Fitting an antibody to a DUF2188 domain

How does an antibody grip a surface that changes character every few residues? This site on a DUF2188 domain-containing protein from an unclassified Okeania mixes basic, acidic and aromatic side chains on its helices, with aspartate-rich loops alongside. Covering those groups displaces water, and the binder has to offer something in return.

The target sequence is: MSDPNYIKKQAIRMQSAQHPKAKEDAGWRILSNADEPGLSDDGTLTQKQMQKAESIAREALKDA

The starting antibody Fv, with heavy and light variable domains, is: VH: EVQLVQSGAEVKKPGESLKISCKGSGYTSYRLLFGWVRQMPGKGLEWMGIIYPSDSDTRYSPSFQGQVTISADKSITTAYLQWSSLKASDTAMYYCARVVELGGFYFDYWGQGTLVTVSS VL: DIVMTQTPLSSPVTLGQPASISCRSSQSLLSKSGNQYLSWLQQRPGQPPRLLIYKASNRFSGVPDRFSGSGAGTDFTLKISRVEAEDVGVYYCMQSIQGTPTFGGGTKVEIK

Predicted complex (target, then binder):
Amino acid sequence: MSDPNYIKKQAIRMQSAQHPKAKEDAGWRILSNADEPGLSDDGTLTQKQMQKAESIAREALKDA
Amino acid sequence: EVQLVQSGAEVKKPGESLKISCKGSGYTSYRLLFGWVRQMPGKGLEWMGIIYPSDSDTRYSPSFQGQVTISADKSITTAYLQWSSLKASDTAMYYCARVVELGGFYFDYWGQGTLVTVSS
Amino acid sequence: DIVMTQTPLSSPVTLGQPASISCRSSQSLLSKSGNQYLSWLQQRPGQPPRLLIYKASNRFSGVPDRFSGSGAGTDFTLKISRVEAEDVGVYYCMQSIQGTPTFGGGTKVEIK
Repeated sequence: MSDPNYIKKQAIRMQSAQHPKAKEDAGWRILSNADEPGLSDDGTLTQKQMQKAESIAREALKDA
Repeated sequence: EVQLVQSGAEVKKPGESLKISCKGSGYTSYRLLFGWVRQMPGKGLEWMGIIYPSDSDTRYSPSFQGQVTISADKSITTAYLQWSSLKASDTAMYYCARVVELGGFYFDYWGQGTLVTVSS
Repeated sequence: DIVMTQTPLSSPVTLGQPASISCRSSQSLLSKSGNQYLSWLQQRPGQPPRLLIYKASNRFSGVPDRFSGSGAGTDFTLKISRVEAEDVGVYYCMQSIQGTPTFGGGTKVEIK
């Protein structure tokens, strides 16, 4: 489900996260809302998935 | 099995506050959310918003943003829908549902509904 | 918002005969991952909605195989191969491709 405003929200949360799990949660929600395949239902991300989420977050914040 | 049990019917007057609840059981997936759906008498379904109970992250329908508050208490797996000042037009059936975001966004299990009647 | 249009509004059906419900969206429901983000719900009289079909054609757990979903893009169909008395109710389609999910107006299935 694509929602650019929600992705921006999660990008901000990812950038300000103080705990690794909070950053991962924001990343997971970014990938899910960008319709990225291969997400697990336990909320964990691979290193590649985390890198992808960070890339999407950077792009979303450029337009803020 | 997943079950969603809602608080009982409410009869209120305009201007009163109200908080209704939805308790989930059988939740085993980290990615599960609570959703709220309104059904006005004789009408169809309207999505109100969703919440991740784990951190209370919420997303509202534009039609309901600022009109209601969605909250959660993860320690008891419960979501809430709250009005600060009810209107007669808030008279409706309110459903909670489990939202599955992995493998598509859909409402797989539904609560029994909470009838809210607001009349003077 | 994506507008979901259901036809017919009411579908009187003889027991044991098929029923077909149409749902049309104002925009494509095909995601970049190849999924059709369209669900079908059933609401029996006096009951909450229940999920029948997700991702256009996947039957949810416990749903009888007389229910089937098909379609792609903007045009979707729910079929009941042989209507039973317990199938009376209102059927809704729902899109979840974009931020605010929206529902069709509903189709009432009733026994004539």

Numbering runs sequentially along each chain, not by an antibody scheme. All structures and outcomes here come from computation, not measurement. Each mutant is built on the current lead and compared with it.

The first mutation is heavy Y30R, in CDR-H1. Heavy Tyr30 lies against target Lys21, Asp25 and Asp42 and hydrogen-bonds to Asp25. Applied to this binder, Y30R is predicted to benefit binding, and the mutant becomes the current lead. Arginine stays against target Lys21 and forms a salt bridge with Asp25. That charge pairing may help in this setting, although some contacts elsewhere are lost.

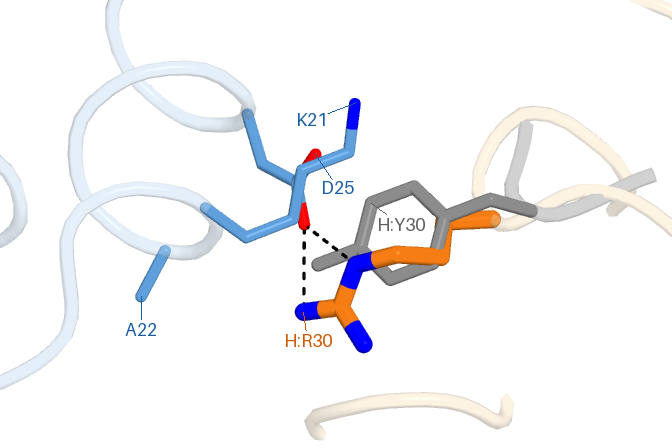
Heavy Y30R near target Lys21 and Asp25, with the old binder laid onto the new pose, the old side chain gray, the new one orange and target residues blue. Only one of the repeated predictions is pictured each time, with dashes for its possible hydrogen bonds; a bond that most other predictions lack is treated as absent in the text.

Next come heavy S54P, heavy F105I and light S33T. Heavy Ser54 grazes target Arg29, heavy Phe105 has no stable partner, and light Ser33 hydrogen-bonds to target Asp35 and touches Pro37. Against the current lead, the trio is predicted to leave a far poorer binder and is dropped. No reliable complex emerges, so contacts cannot identify the cause.

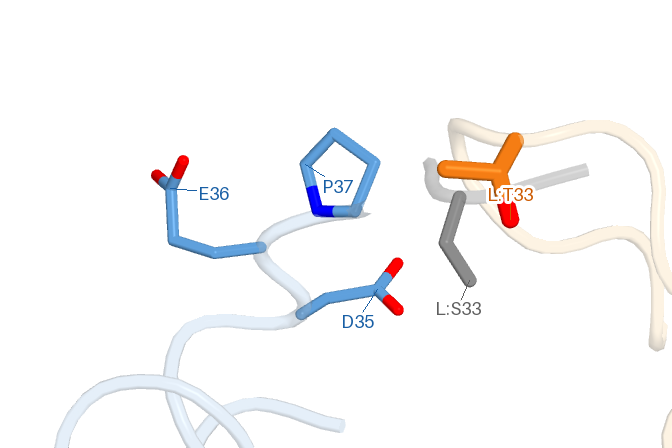
Light S33T laid onto the earlier pose, near target Asp35, Glu36 and Pro37.

Another mutant combines heavy E101F and F105E in CDR-H3 with light G99F in CDR-L3. Of the old residues, only heavy Glu101 holds a consistent contact, with target Trp28. By the model's reckoning this is a stronger binder, and it takes the lead. Heavy Phe101 rests on target Trp28 and Leu39, a hydrophobic patch that plausibly suits a ring better than a carboxylate. Heavy Glu105 hydrogen-bonds to the backbone of target Met1, while light Phe99 lies against target Asp3 and pairs backbones with Ser2. Any of these could contribute.

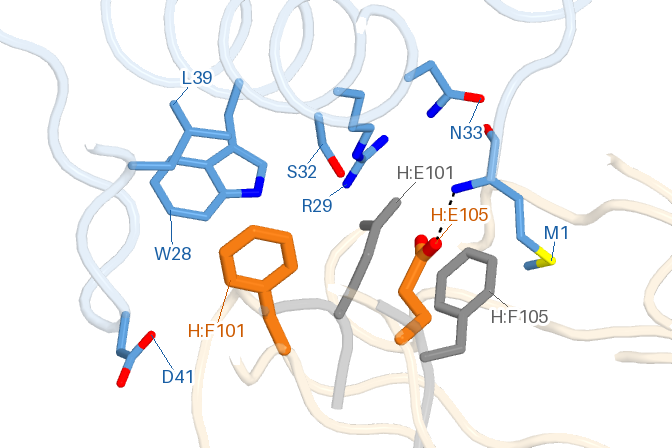
Heavy E101F and F105E with target residues including Met1, Trp28 and Leu39.

Heavy R59F is then paired with light P101F. Heavy Arg59 forms a salt bridge with target Asp3, touches Tyr6 and hydrogen-bonds to Asn33; light Pro101 touches target Met1. For the modelled complex, the change sharply reduces affinity, and it is discarded. The binding geometry is uncertain, but lost polar contacts or crowding near the target's N-terminus could be responsible.

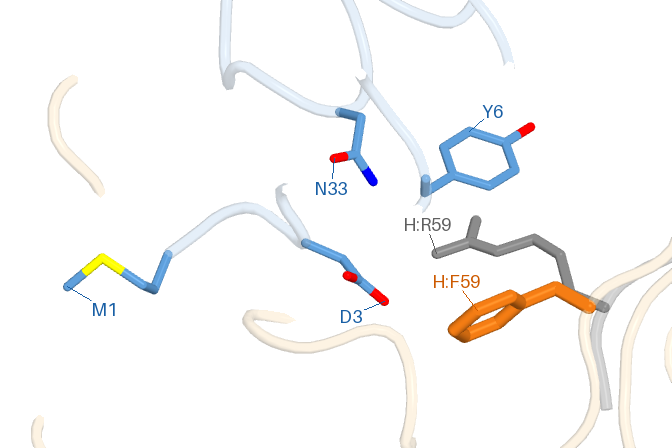
Heavy R59F with target Met1, Asp3, Tyr6 and Asn33.

Light Y37H and I97Y arrive together. Light Tyr37 hydrogen-bonds to target Asp35, and light Ile97 pairs its backbone with that of target Ser2. The sequence containing both is predicted to bind more tightly and is carried forward. Light Tyr97 keeps the backbone bond, but light His37 disengages, and light Ser31 and Ser33 lose their hydrogen bonds to target Asp35. Heavy Arg31 gains a salt bridge to target Asp25, yet the contacts do not clearly explain the improvement.

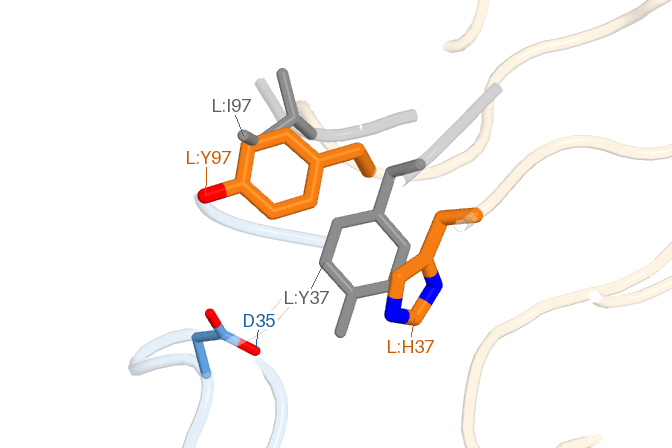
Light I97Y and Y37H with target Asp35.

The next pair is heavy D57M and L102K. Heavy Asp57, in CDR-H2, forms salt bridges with target Lys9, Arg13 and Arg29 and hydrogen bonds with Tyr6 and Gln10. Heavy Leu102 only brushes target Asp41. The predicted consequence for complex formation is a large loss, so the current lead stands. Heavy Met57 retains only contact with target Tyr6, while heavy Lys102 remains peripheral. Removing a negative charge from a basic cluster is the likelier cause.

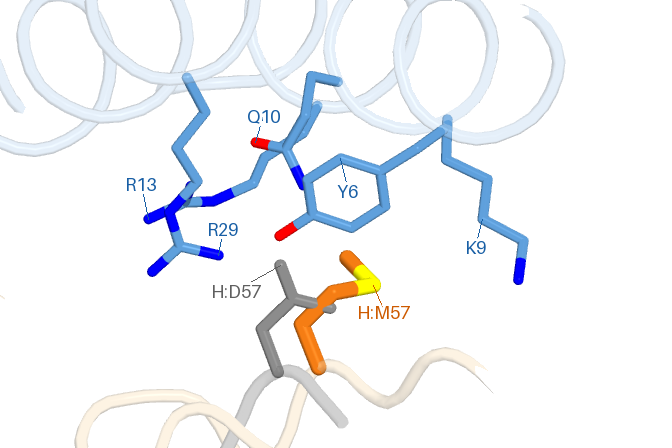
Heavy D57M among target Tyr6, Lys9, Gln10, Arg13 and Arg29.

Light S33Y and F99L replace a serine touching target Pro37 and the phenylalanine at target Ser2 and Asp3. Applied together, they are predicted to be highly detrimental to binding and are left behind. The model cannot place this mutant with confidence. Tyrosine may be too bulky, or leucine a poor substitute for the ring.

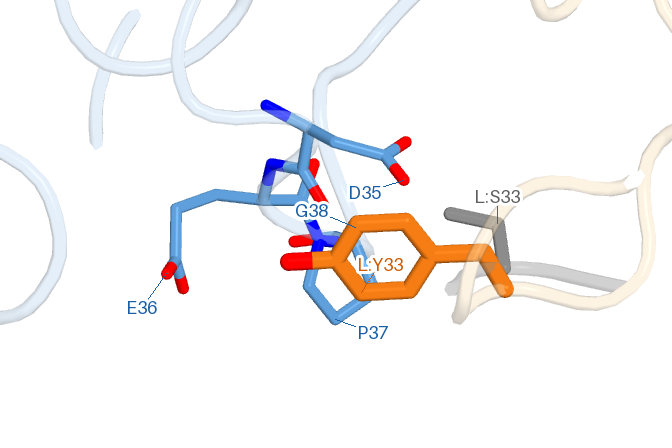
Light S33Y laid onto the earlier pose, beside target Asp35 through Gly38.

A broader light-chain mutant carries L30V, S33A, Y97T and T100P. Light Ser33 touches target Pro37 and light Tyr97 bonds to the backbone of target Ser2, while light Leu30 and Thr100 lack lasting contacts. The set is predicted to make a better binder, and it becomes the current lead. Light Ala33 now sits against target Asp35, which gains hydrogen bonds from light Ser31 and Asn35. Light Thr97 keeps the backbone bond, and light Val30 and Pro100 remain unengaged. CDR-L1 may fit around the aspartate better, though no single mutation can take the credit.

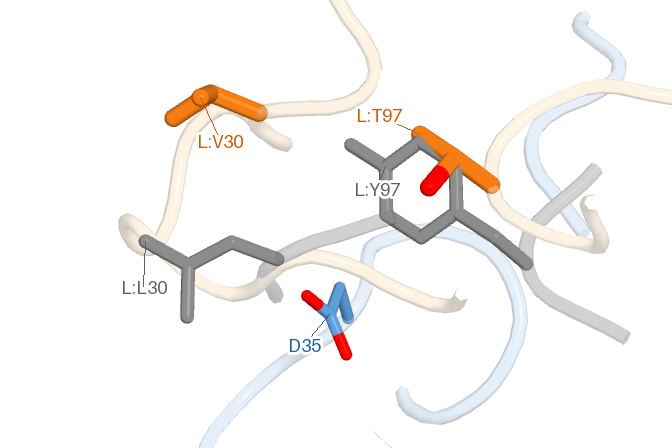
Light Y97T and L30V with target Asp35.

Heavy Y52F next joins light N35K and F99G. Heavy Tyr52 leans on target Arg29, light Asn35 hydrogen-bonds to target Asp35, and light Phe99 covers target Met1 and Asp3. By the model's reckoning this is a much weaker binder, and it is set aside. Heavy Phe52 preserves its contact. Light Lys35 still touches the aspartate but loses the hydrogen bond, and light Gly99 keeps only the backbone bond to target Ser2. The light-chain losses therefore look like the better explanation.

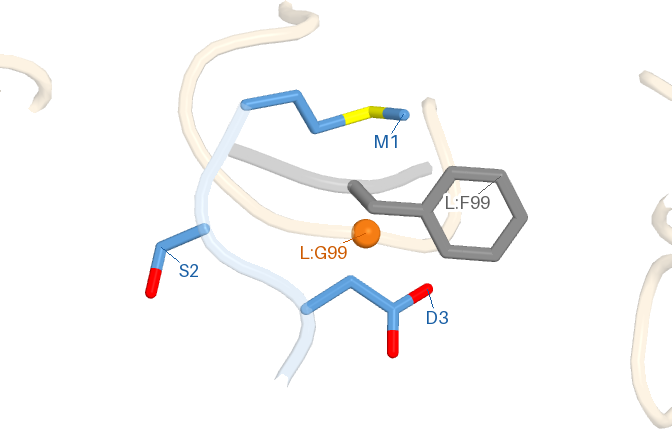
Light F99G with target Met1, Ser2 and Asp3.

Heavy D57R and R59S are tried with light F99N. The old residues engage, respectively, the target's basic cluster, its Asp3 and Tyr6, and its N-terminal stretch. The combination greatly reduces predicted affinity and is not kept. No dependable structure results, but arginine facing lysine and other arginines would be expected to meet repulsion, and the accompanying mutations may add to the cost.

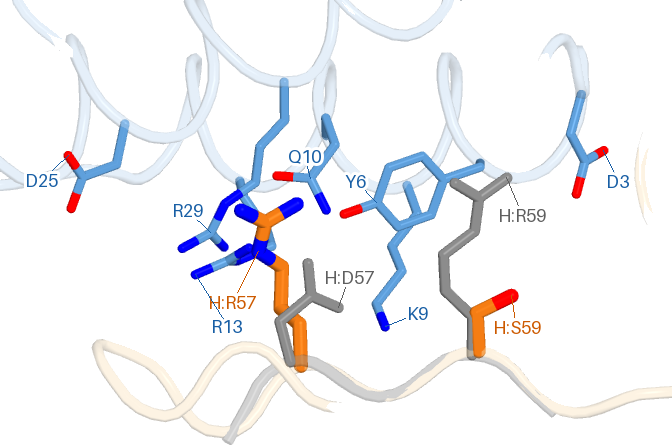
Heavy D57R and R59S laid onto the earlier pose, near target Asp3, Tyr6, Lys9, Arg13 and Arg29.

Heavy D57Y alone puts an aromatic ring in place of the aspartate that bridges target Lys9, Arg13 and Arg29. This sequence is predicted to bind far more loosely, leaving the current lead in place. Its position on the target is unresolved, but here the loss belongs to one mutation. Tyrosine can hydrogen-bond, yet it apparently cannot stand in for a compact negative charge.

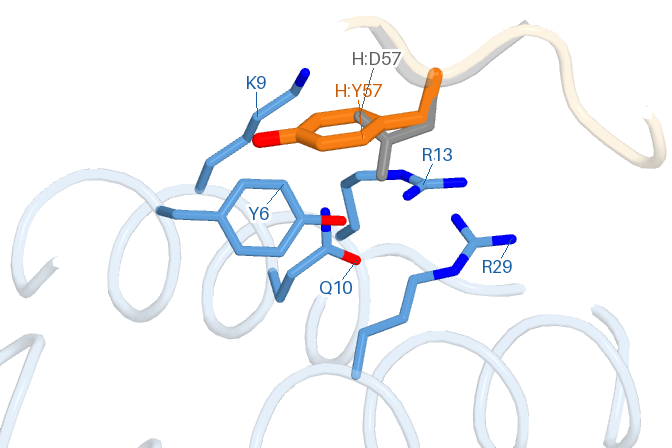
Heavy D57Y laid onto the earlier pose, among target Tyr6, Lys9, Gln10, Arg13 and Arg29.

Heavy Y52R and D57G come with light T97V. Both heavy residues contact target Arg29, the aspartate as part of its wider network, and light Thr97 bonds to the backbone of target Ser2. The computed result for complex formation is a large loss, and the mutant is dropped. There is no trustworthy geometry to inspect, but removing an acid while adding a base beside target Arg29 is probably unfavorable.

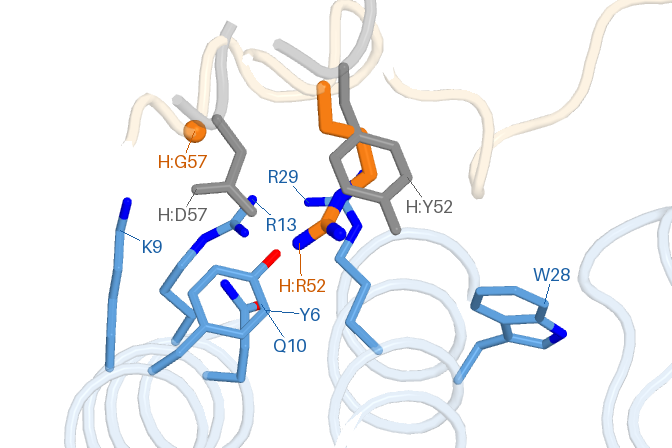
Heavy D57G and Y52R laid onto the earlier pose, near target Lys9, Arg13, Trp28 and Arg29.

Heavy Y52F returns, now with heavy P53L and D108A. Heavy Tyr52 rests on target Arg29, while heavy Pro53 and Asp108 have no regular target partners. These mutations are predicted to benefit binding, and all are carried forward. Heavy Phe52 reaches target Trp28 as well as Arg29, and heavy Asp55 no longer sits close to the like-charged target Asp25. Heavy Leu53 and Ala108 stay out of contact, so any contribution from them is presumably indirect, perhaps through loop shape.

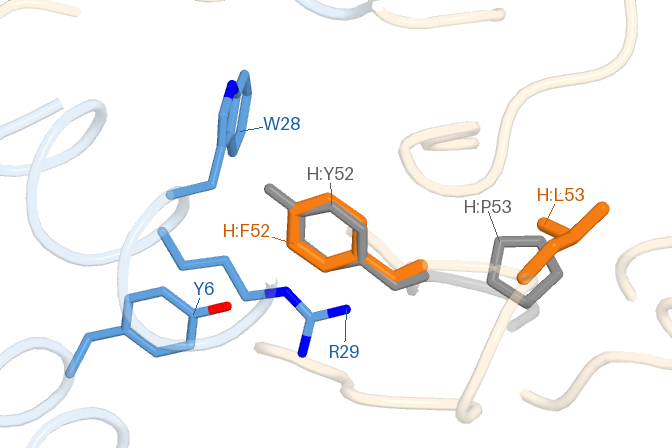
Heavy Y52F and P53L with target Tyr6, Trp28 and Arg29.

Heavy D57R is now tested by itself, with the aspartate still linked to target Tyr6, Lys9, Gln10, Arg13 and Arg29. Against the current lead, it is predicted to leave a far poorer binder and is rejected. The model finds no convincing arrangement. Charge reversal would trade salt bridges for repulsion, consistent with this site needing the carboxylate.

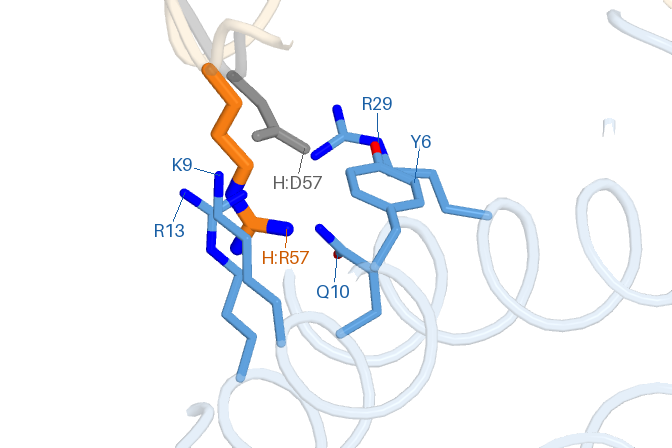
Heavy D57R laid onto the earlier pose, among target Tyr6, Lys9, Gln10, Arg13 and Arg29.

Heavy R31Y and R59T each replace an arginine. Heavy Arg31 forms a salt bridge with target Glu24, lies along Trp28 and Asp41, and hydrogen-bonds to the Gly43 backbone. Heavy Arg59 pairs with target Asp3 and touches Tyr6. The model rates this mutant a weaker binder, so the current lead stays. Heavy Tyr31 still touches target Trp28 and Gly43, and heavy Thr59 just skims target Tyr6. Both positions lose their salt bridges, which probably accounts for the decline.

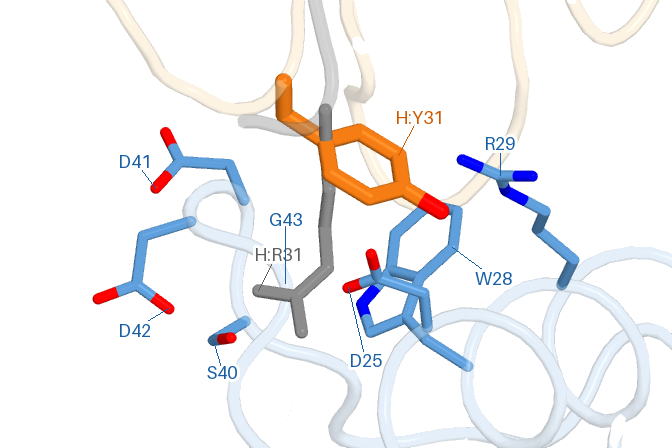
Heavy R31Y with target residues including Trp28, Asp41 and Gly43.

Heavy R31E and F107L are combined with light N35E and F99G. Heavy Arg31 pairs with target Glu24, heavy Phe107 has no consistent contact, light Asn35 bonds to target Asp35, and light Phe99 covers the target's N-terminus. In the modelled complex the change strongly reduces affinity, and it is discarded. Heavy Glu31 finds a salt bridge with target Arg29 but sits near the acidic Asp25. Light Glu35 disengages, plausibly repelled by target Asp35. Light Gly99 hardly reaches the target, and light Thr97 loses its backbone bond, so the damage may be spread across several places.

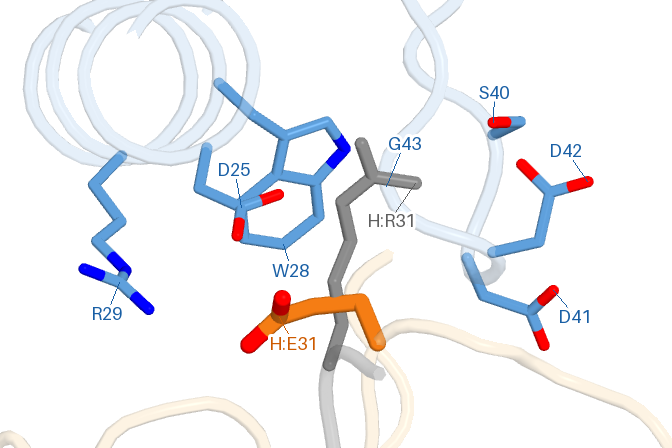
Heavy R31E with target residues including Asp25, Trp28 and Arg29.

Heavy R30Y restores the starting tyrosine. Heavy Arg30 now forms salt bridges with target Glu24 and Asp25 but also lies against the positive Lys21. The reverted sequence is predicted to bind about as tightly, and the current lead keeps its arginine. Tyrosine touches target Lys21 and hydrogen-bonds to Asp25, perhaps giving up attraction and repulsion in similar measure. Arginine's earlier advantage seems to depend on the surrounding design.

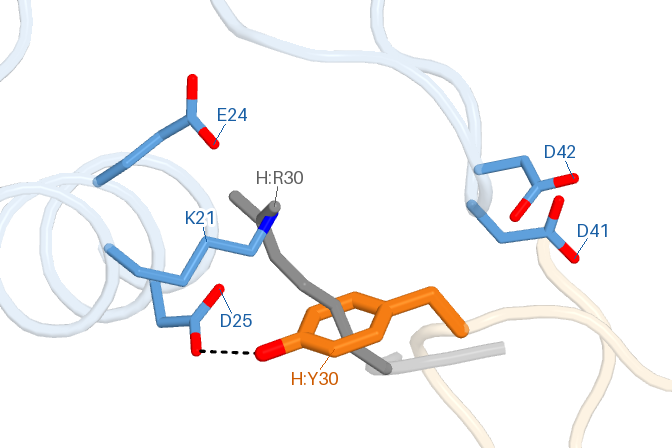
Heavy R30Y with target Lys21, Glu24, Asp25, Asp41 and Asp42.

The best design overall carries heavy Y30R, Y52F, P53L, E101F, F105E and D108A, plus light L30V, S33A, Y37H, I97T, G99F and T100P. It is predicted to bind far better than the start, with a confidently modelled interface.

Its sequence is: VH: EVQLVQSGAEVKKPGESLKISCKGSGYTSRRLLFGWVRQMPGKGLEWMGIIFLSDSDTRYSPSFQGQVTISADKSITTAYLQWSSLKASDTAMYYCARVVFLGGEYFAYWGQGTLVTVSS VL: DIVMTQTPLSSPVTLGQPASISCRSSQSLVSKAGNQHLSWLQQRPGQPPRLLIYKASNRFSGVPDRFSGSGAGTDFTLKISRVEAEDVGVYYCMQSTQFPPTFGGGTKVEIK

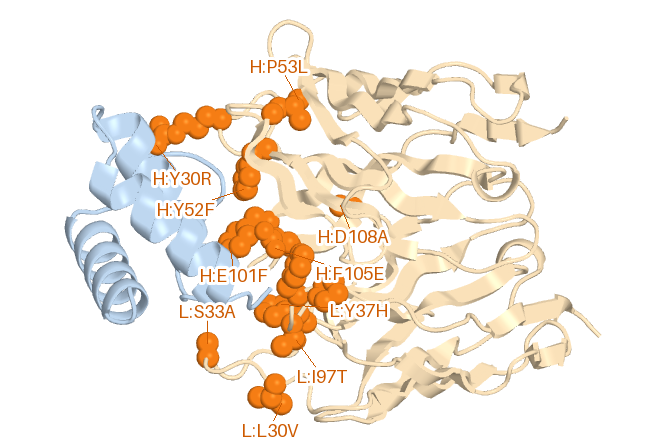
The whole final complex, with the target pale blue, the binder pale orange and side chains that differ from the start as orange spheres.

The predictions most clearly favor aspartate at heavy 57, facing target Lys9, Arg13 and Arg29 with support from heavy Asp55. They also favor arginines at heavy 31 and 59, opposite target Glu24 and Asp3, and phenylalanines at heavy 52 and 101 around target Trp28, although that evidence comes from combined mutations. Heavy 30 accepts arginine or tyrosine.

On the light chain, where mutations are likewise never isolated, the favored designs place phenylalanine at 99 against target Met1 and Asp3. Light 97 bonds to target Ser2 through its backbone and tolerates varied side chains. Around target Asp35, the best design offers hydrogen-bond donors at light 31, 35 and 37 and a small residue at light 33. The predictions argue against adding bulk at light 33, charging light 35, stripping away the ring at light 99 or the paired arginines and, above all, replacing heavy Asp57.